# Editing a minibinder against a DNA repair methyltransferase

A histidine sits among leucines and glutamines on a helix of the target, the methylated-DNA--protein-cysteine methyltransferase from Cardiobacteriaceae. A 69-residue minibinder lays its strands across this helix and the neighboring loops. Nothing here has been measured: the structures and all effects on binding are computed predictions.

Target sequence: MSIYTQTYTSPVGELLLGEYNYQLCLCDWHNRPKHNAFIKRLSERAQQSIINQDTLLLQHVRQQLEEYFTGKRHKFILPLRPIGTAFQQQVWQALRYIDYGKTSYYQQIAYNIERPNAIRAVANAIAANPLAIIIPCHRIIAKNGQLQGFAGGINTKEQLLNLEQQYCAS

Starting binder: MKELDKDMYILVKKRKDNPDKIDTMVAKSEGELTIEYQGKNVIIAVVKPKNEKELKKEVKKLVKELKKL

In silico complex, binder last:
Amino acid sequence: MSIYTQTYTSPVGELLLGEYNYQLCLCDWHNRPKHNAFIKRLSERAQQSIINQDTLLLQHVRQQLEEYFTGKRHKFILPLRPIGTAFQQQVWQALRYIDYGKTSYYQQIAYNIERPNAIRAVANAIAANPLAIIIPCHRIIAKNGQLQGFAGGINTKEQLLNLEQQYCAS
Amino acid sequence: MKELDKDMYILVKKRKDNPDKIDTMVAKSEGELTIEYQGKNVIIAVVKPKNEKELKKEVKKLVKELKKL
């Protein structure tokens, strides 16, 4: 079994999509700092090679992303396999409860996973999110409203937030 | 018969180059049970089948449903 990958060119940047065992394990910005190291780490943790090959799942992931970027989809319905530590998994699951067109902040996530003193660790887990857009780490902003770190860059984060505001209805 | 302990994601889709042929995919899921999406060319469902026999029944049911659309 291998990790199968395909590039998706979105309106706001290129994403590498990856599938392992019929589950989406990667949706990551090509311009992420140390992108190749991030991908190699995924390959090592899965103990699988990476093959550039399209699949039924990756075709459907691109379809849902197209619907998202045209405002027609607010929630993703995909079989996910975000590979990470138990703490990372907790944080990523908490991110999924932030509704389309809404934002939250790091302290709220730390509170929601019952680790209110772990804000720095929460921020690190959010930065390690392997499923950009689908696990909505772009919806986390600073408590003062400022946009802070994002693997795809602050400009891309702003574009995603603006898109969601445009389509989330009044 | 071996019991399945996980929700299962089912994707059934008409082939782009031959709509009379249906591609299917099944994966483990963390979602709740419902038909999540239904269109002319694709159905997605999350089910909690008791065993592989029931899973195959659900897949066949969705294939039949898609062919009617």
């Amino acid at each position: 079994m291998s990790i199968y990958t395909q590039t998706y060119t979105s309106p706001v940047g290129e994403l590498l999509l990856g599938e392992y065992n019929y589950q989406l394990c990667l949706c990551d910005w090509h311009n992420r700092p140390k992108h190749n190291a991030f991908i190699k780490r995924l390959s090592e943790r899965a103990q699988q090679s990476i093959i550039n090959q399209d699949t039924l799942l990756l075709q459907h992931v691109r379809q849902q992303l197209e619907e998202y970027f045209t405002g027609k989809r607010h929630k993703f319905i995909l079989p996910l396999r975000p590979i990470g530590t138990a703490f990372q998994q907790q944080v990523w699951q908490a991110l999924r409860y932030i509704d389309y067109g809404k934002t939250s902040y790091y302290q709220q996530i730390a509170y929601n996973i019952e680790r209110p003193n772990a804000i720095r660790a929460v921020a690190n887990a959010i930065a390690a999110n392997p499923l950009a857009i689908i696990i909505p780490c772009h919806r986390i902003i600073a408590k003062n409203g400022q946009l802070q770190g994002f693997a795809g860059g602050i400009n891309t984060k702003e574009q995603l937030l603006n898109l969601e505001q445009q389509y989330c209805a009044s | 018969m071996k019991e399945l302990d996980k929700d299962m994601y089912i994707l059934v889709k008409k082939r782009k180059d031959n709509p009379d042929k249906i591609d299917t995919m099944v994966a483990k899921s963390e979602g709740e049970l419902t038909i999540e999406y239904q269109g002319k060319n694709v159905i997605i469902a999350v089910v909690k089948p008791k065993n592989e026999k029931e899973l195959k029944k659900e897949v066949k049911k969705l294939v039949k449903e898609l062919k009617k659309l």

The histidine is target H60, and binder L11, V42 and I44 rest against it. Each variant is compared with its parent, the best design so far. All edits are to the binder.

## T24I+E36I

Binder T24, on strand 2, grazes target L56, while E36, on strand 3, has no steady partner. The result is a predicted loss. The variant cannot be placed reliably on the target, so contacts offer no explanation.

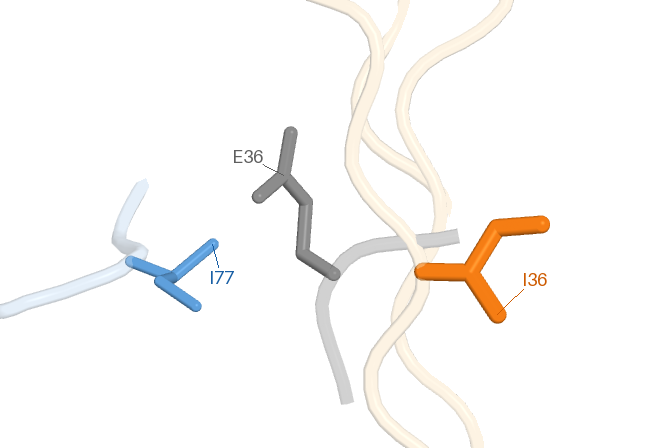
E36I overlaid on the parent's pose near target I77, with the old side chain gray, the new one orange and target residues blue. These views use one predicted model apiece and draw its polar contacts as dashes; some don't hold up in repeat predictions, and the text doesn't count them.

## T24S

The threonine beside target L56 now changes alone, to serine. A loss is predicted, and the binding geometry is uncertain. Threonine's branched side chain may help support the strand in a way serine cannot.

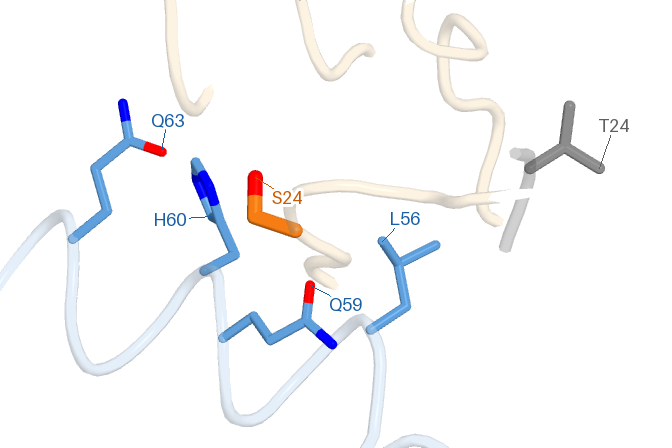
T24S on the parent's pose, with target L56, Q59, H60 and Q63.

## L11Q+M25V

Binder L11, on strand 1, lies against target L56 and H60, and M25, on strand 2, meets target Y22 and L57. The pair brings a predicted loss, with no dependable pose. Added polarity at 11 or shorter reach at 25 could spoil the hydrophobic packing.

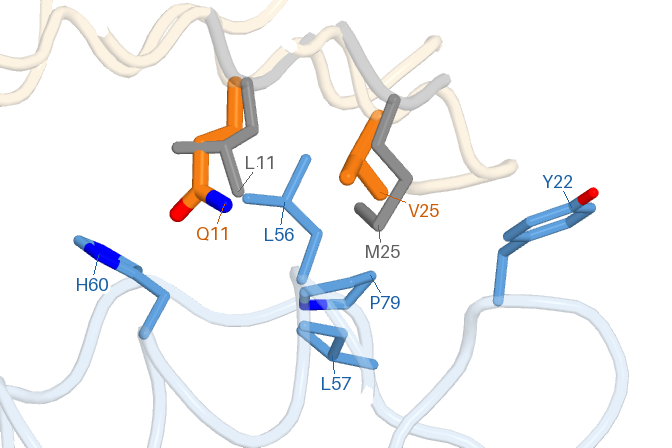
L11Q+M25V on the parent's pose, with target Y22, L56, L57 and H60.

## Y9Q+K13W

On strand 1, binder Y9 nestles against target I77, L78 and P79 and hydrogen-bonds to the I77 backbone, while K13 leans on target L56. This variant shows a predicted loss and has no clear placement. Removing the ring is a plausible cause, as is the bulk added at 13.

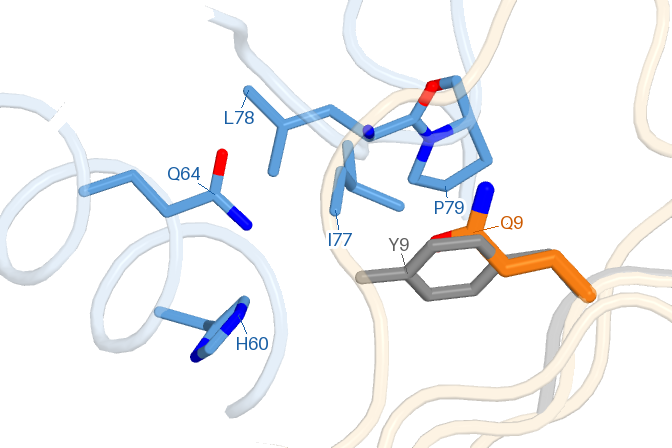
Y9Q on the parent's pose, with target H60, I77, L78 and P79.

## Y9W+E30K

Binder Y9 contacts the target's I77 loop, and loop residue E30 forms a salt bridge with target R96. Changing both gives a predicted loss, without a trustworthy pose. Tryptophan lacks tyrosine's hydroxyl and lysine could repel R96, so either might be responsible.

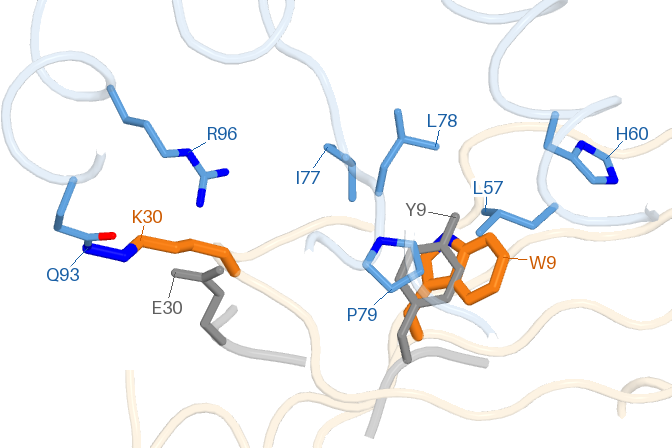
Y9W+E30K with target H60, I77, P79 and R96.

## K13N+A27F

Binder K13 touches target L56, and A27, on strand 2, fits against target Y22 and P79. The prediction is a loss. New contacts are uncertain, but phenylalanine may be too large for the space, or asparagine too short to cover L56.

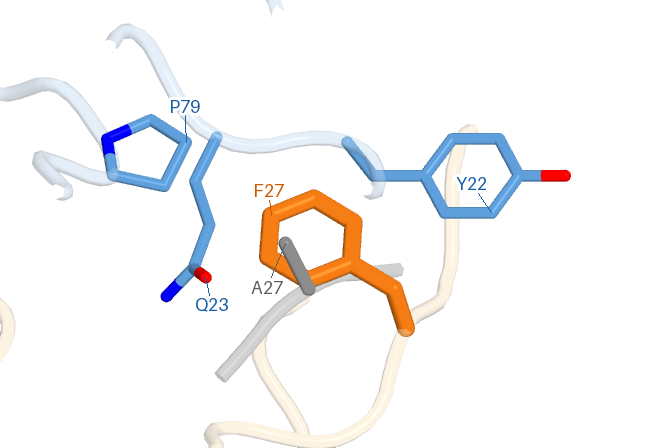
A27F with target Y22, Q23 and P79.

## D23F+V26F

Both edits fall on strand 2, where D23 rests on target L56 and V26 brushes target Y22. They produce a predicted loss. No reliable complex emerges, perhaps because the added rings are hard to accommodate.

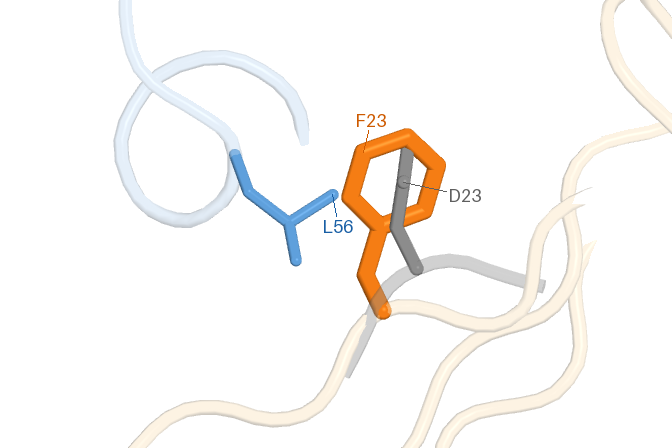
D23F on the parent's pose, beside target L56.

## L33E+I44A

Binder L33 lies in a loop without steady target contact, and I44, on strand 4, presses on target H60. The outcome is a large predicted gain, and this variant becomes the parent.

E33 also has no steady partner, and A44 only skims H60. Elsewhere, binder Y9 gains a hydrogen bond to target H60, K13 gains one to target Q59, and S29 settles against target P79. A smaller residue at 44 may let the sheet seat better, while glutamate may suit an exposed loop. Neither edit is tested alone, so the credit cannot be assigned.

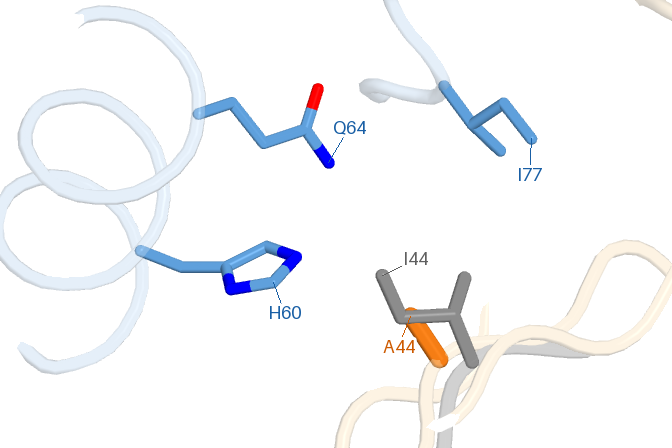
I44A with target H60, Q64 and I77.

## A27L+E32D

Binder A27 sits against target Y22 and P79, whereas loop residue E32 makes no lasting contact. A large predicted loss follows, and the pose is unresolved. Crowding at 27 would fit both this result and the phenylalanine variant, though each carries a second edit.

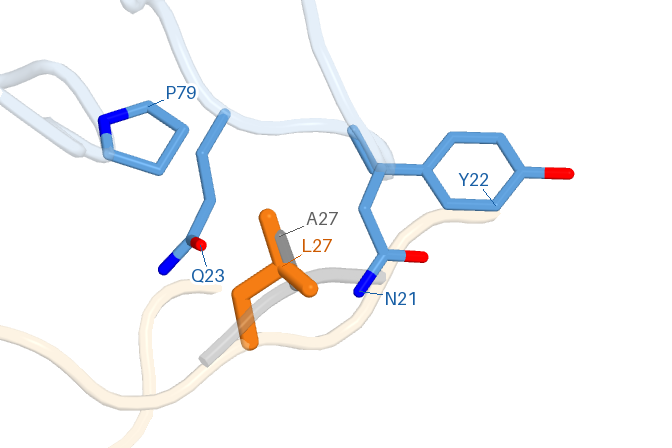
A27L with target N21, Y22, Q23 and P79.

## L11D

Aspartate replaces the binder leucine that covers target L56 and H60. On its own, it causes a large predicted loss. There is no dependable pose, but burying a charge where a hydrophobic side chain belongs is the likely cost.

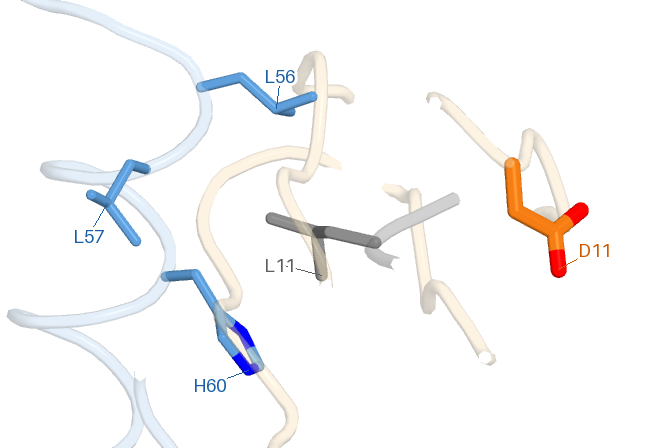
L11D on the parent's pose, with target L56, L57 and H60.

## Y9W+A44L

In this parent, Y9 lies along the target's I77 loop and hydrogen-bonds to both its backbone and target H60, which binder A44 hardly reaches. The predicted loss is large, and placement is uncertain. Leucine may bring back unwanted bulk at 44, or tryptophan may fit poorly in tyrosine's place.

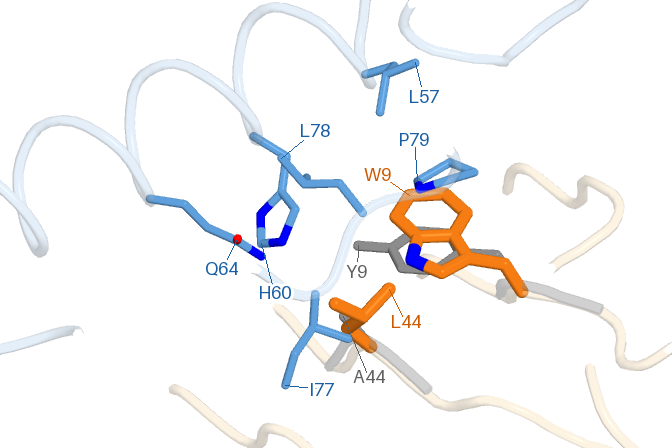
Y9W+A44L with target H60, Q64, I77 and P79.

## Q38S

Binder Q38, on strand 3, packs against target Q63 and hydrogen-bonds to it. Serine yields a predicted gain and is carried forward in the new parent.

S38 makes only glancing contact with target H60, Q63 and E67, and binder Y9 loses its hydrogen bond to H60. These contacts do not explain the gain. Possibly a short side chain sits more easily beside the helix.

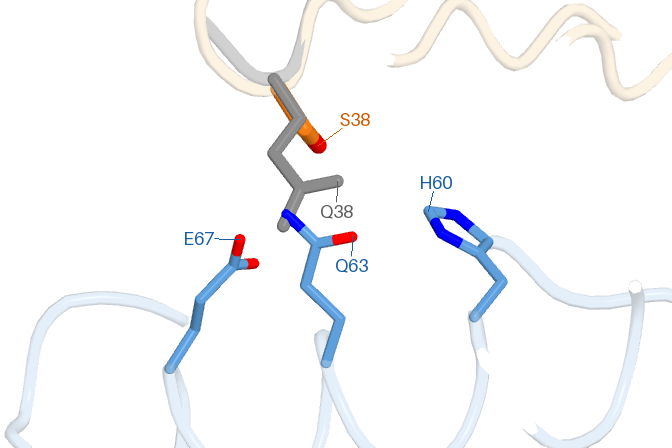
Q38S with target H60, Q63 and E67.

## A27G

This edit removes the binder methyl group that meets target Y22 and P79. Predicted binding is essentially unchanged, so the parent stays. G27 just brushes Y22, suggesting that smallness matters more here than the methyl's packing.

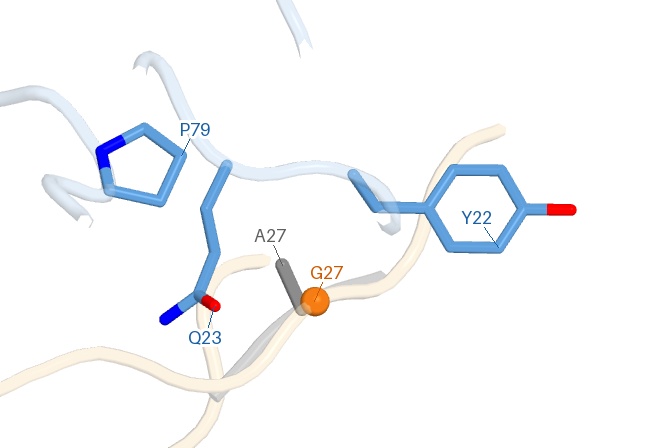
A27G with target Y22, Q23 and P79.

## D23F

Binder D23, which rests on target L56, now changes by itself. The variant suffers a large predicted loss. F23 still lies against L56, so contacts leave the result unexplained, though aspartate's charge or small size may matter.

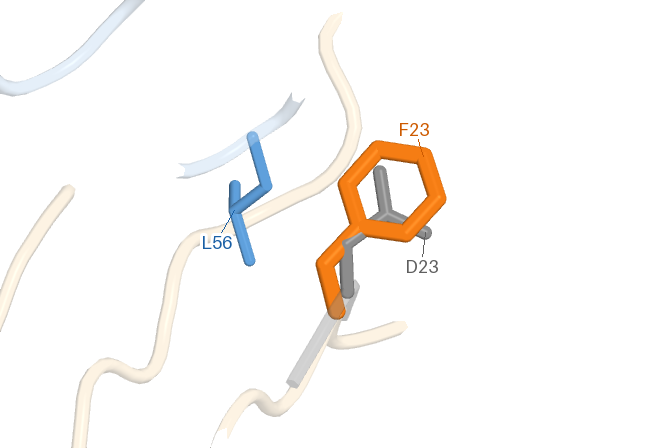
D23F beside target L56.

## D20E+S38Q

Binder loop residue D20 has no steady partner, and S38 lightly touches target H60, Q63 and E67. Together the edits give a predicted loss. E20 remains unengaged, Q38 leans on H60, and binder Y9 regains its hydrogen bond to H60. This agrees with a preference for serine at 38, although D20E could contribute.

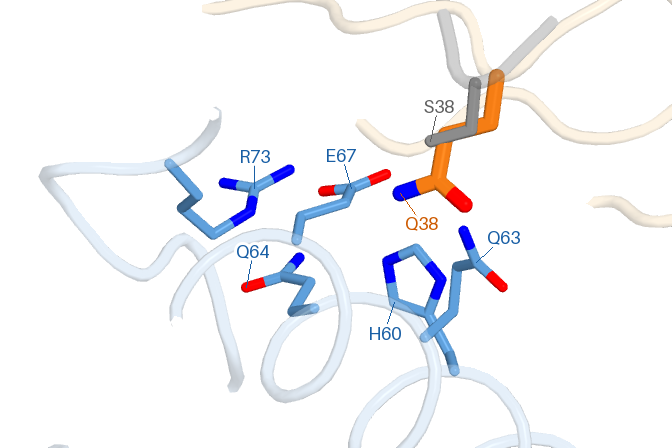
S38Q with target H60, Q63, E67 and R73.

## A27G+K56E

Binder A27 contacts target Y22 and P79, while K56, on the binder's helix, has no stable target contact. The prediction shows little change, and neither edit is kept. G27 again grazes Y22 and E56 finds no steady partner, so both appear tolerated.

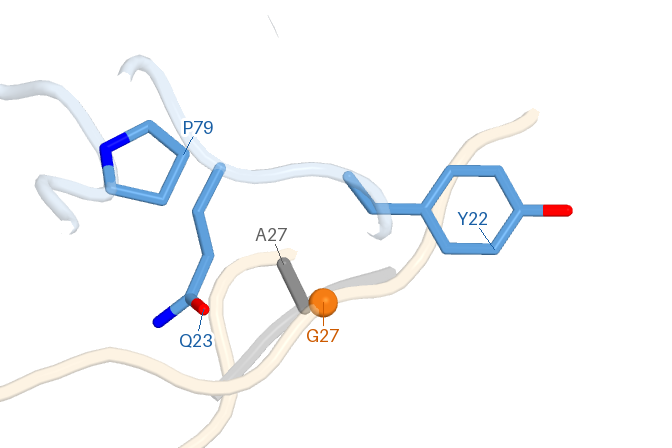
A27G with target Y22, Q23 and P79.

## Y9N+K13R

Binder Y9 holds the target's I77 loop, and K13 lies on target L56 while hydrogen-bonding to target Q59. Replacing them leads to a large predicted loss, with no reliable pose. Asparagine probably cannot match tyrosine's reach and packing, but arginine may share the blame.

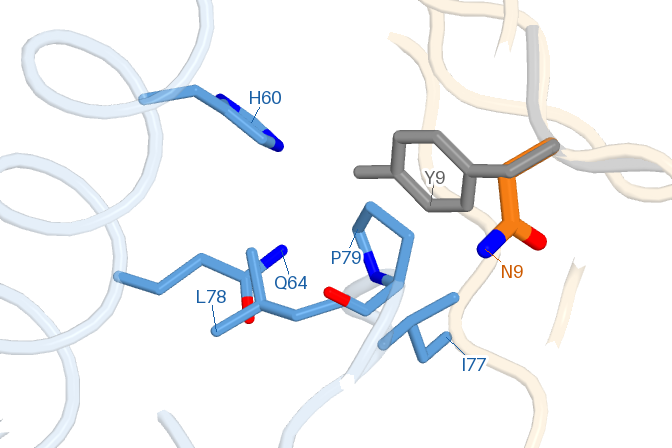
Y9N on the parent's pose, with target H60, I77, L78 and P79.

## The final design: L33E+Q38S+I44A

The best design overall shows a large predicted gain over the start, and its interface is modelled with confidence.

Final binder: MKELDKDMYILVKKRKDNPDKIDTMVAKSEGEETIEYSGKNVIAAVVKPKNEKELKKEVKKLVKELKKL

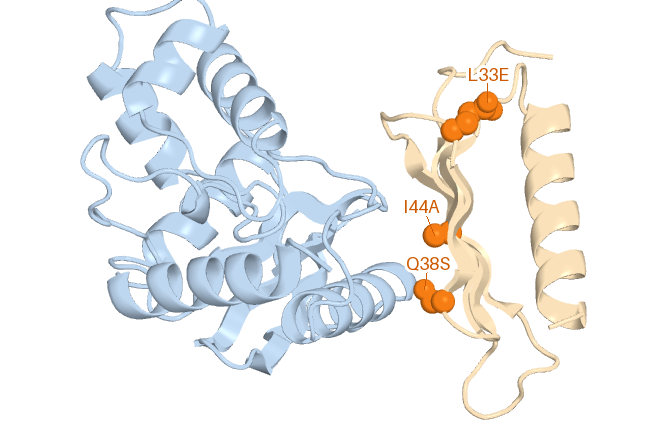
The final complex, with the target pale blue, the binder pale orange and the side chains changed from the start as orange spheres.

## What this target wants

The predictions favor a sheet that meets the target mainly through strands 1 and 2. Binder Y9 supplies a ring and a hydrogen bond for the target's I77 loop, hydrophobic L11 covers target L56 and H60, and M25 reaches target Y22, L56 and L57. Binder K13 offers a long chain for target L56 and a polar tip for target Q59. Support for keeping L11 is direct, whereas Y9, K13 and M25 change only in paired edits.

Around this core, the binder's K28 backbone hydrogen-bonds to target Q23, and S29 meets target P79. Binder T34 and E36 rest on target I77, with E36 also forming a salt bridge to target R73.

The predictions also favor small residues at several binder positions: alanine or glycine at 27, serine at 38 and probably alanine at 44. They argue against aspartate at 11, phenylalanine at 23, serine in place of T24 and, less directly, bulk at 27 or 44. An extra hydrogen bond does not by itself mean stronger predicted binding.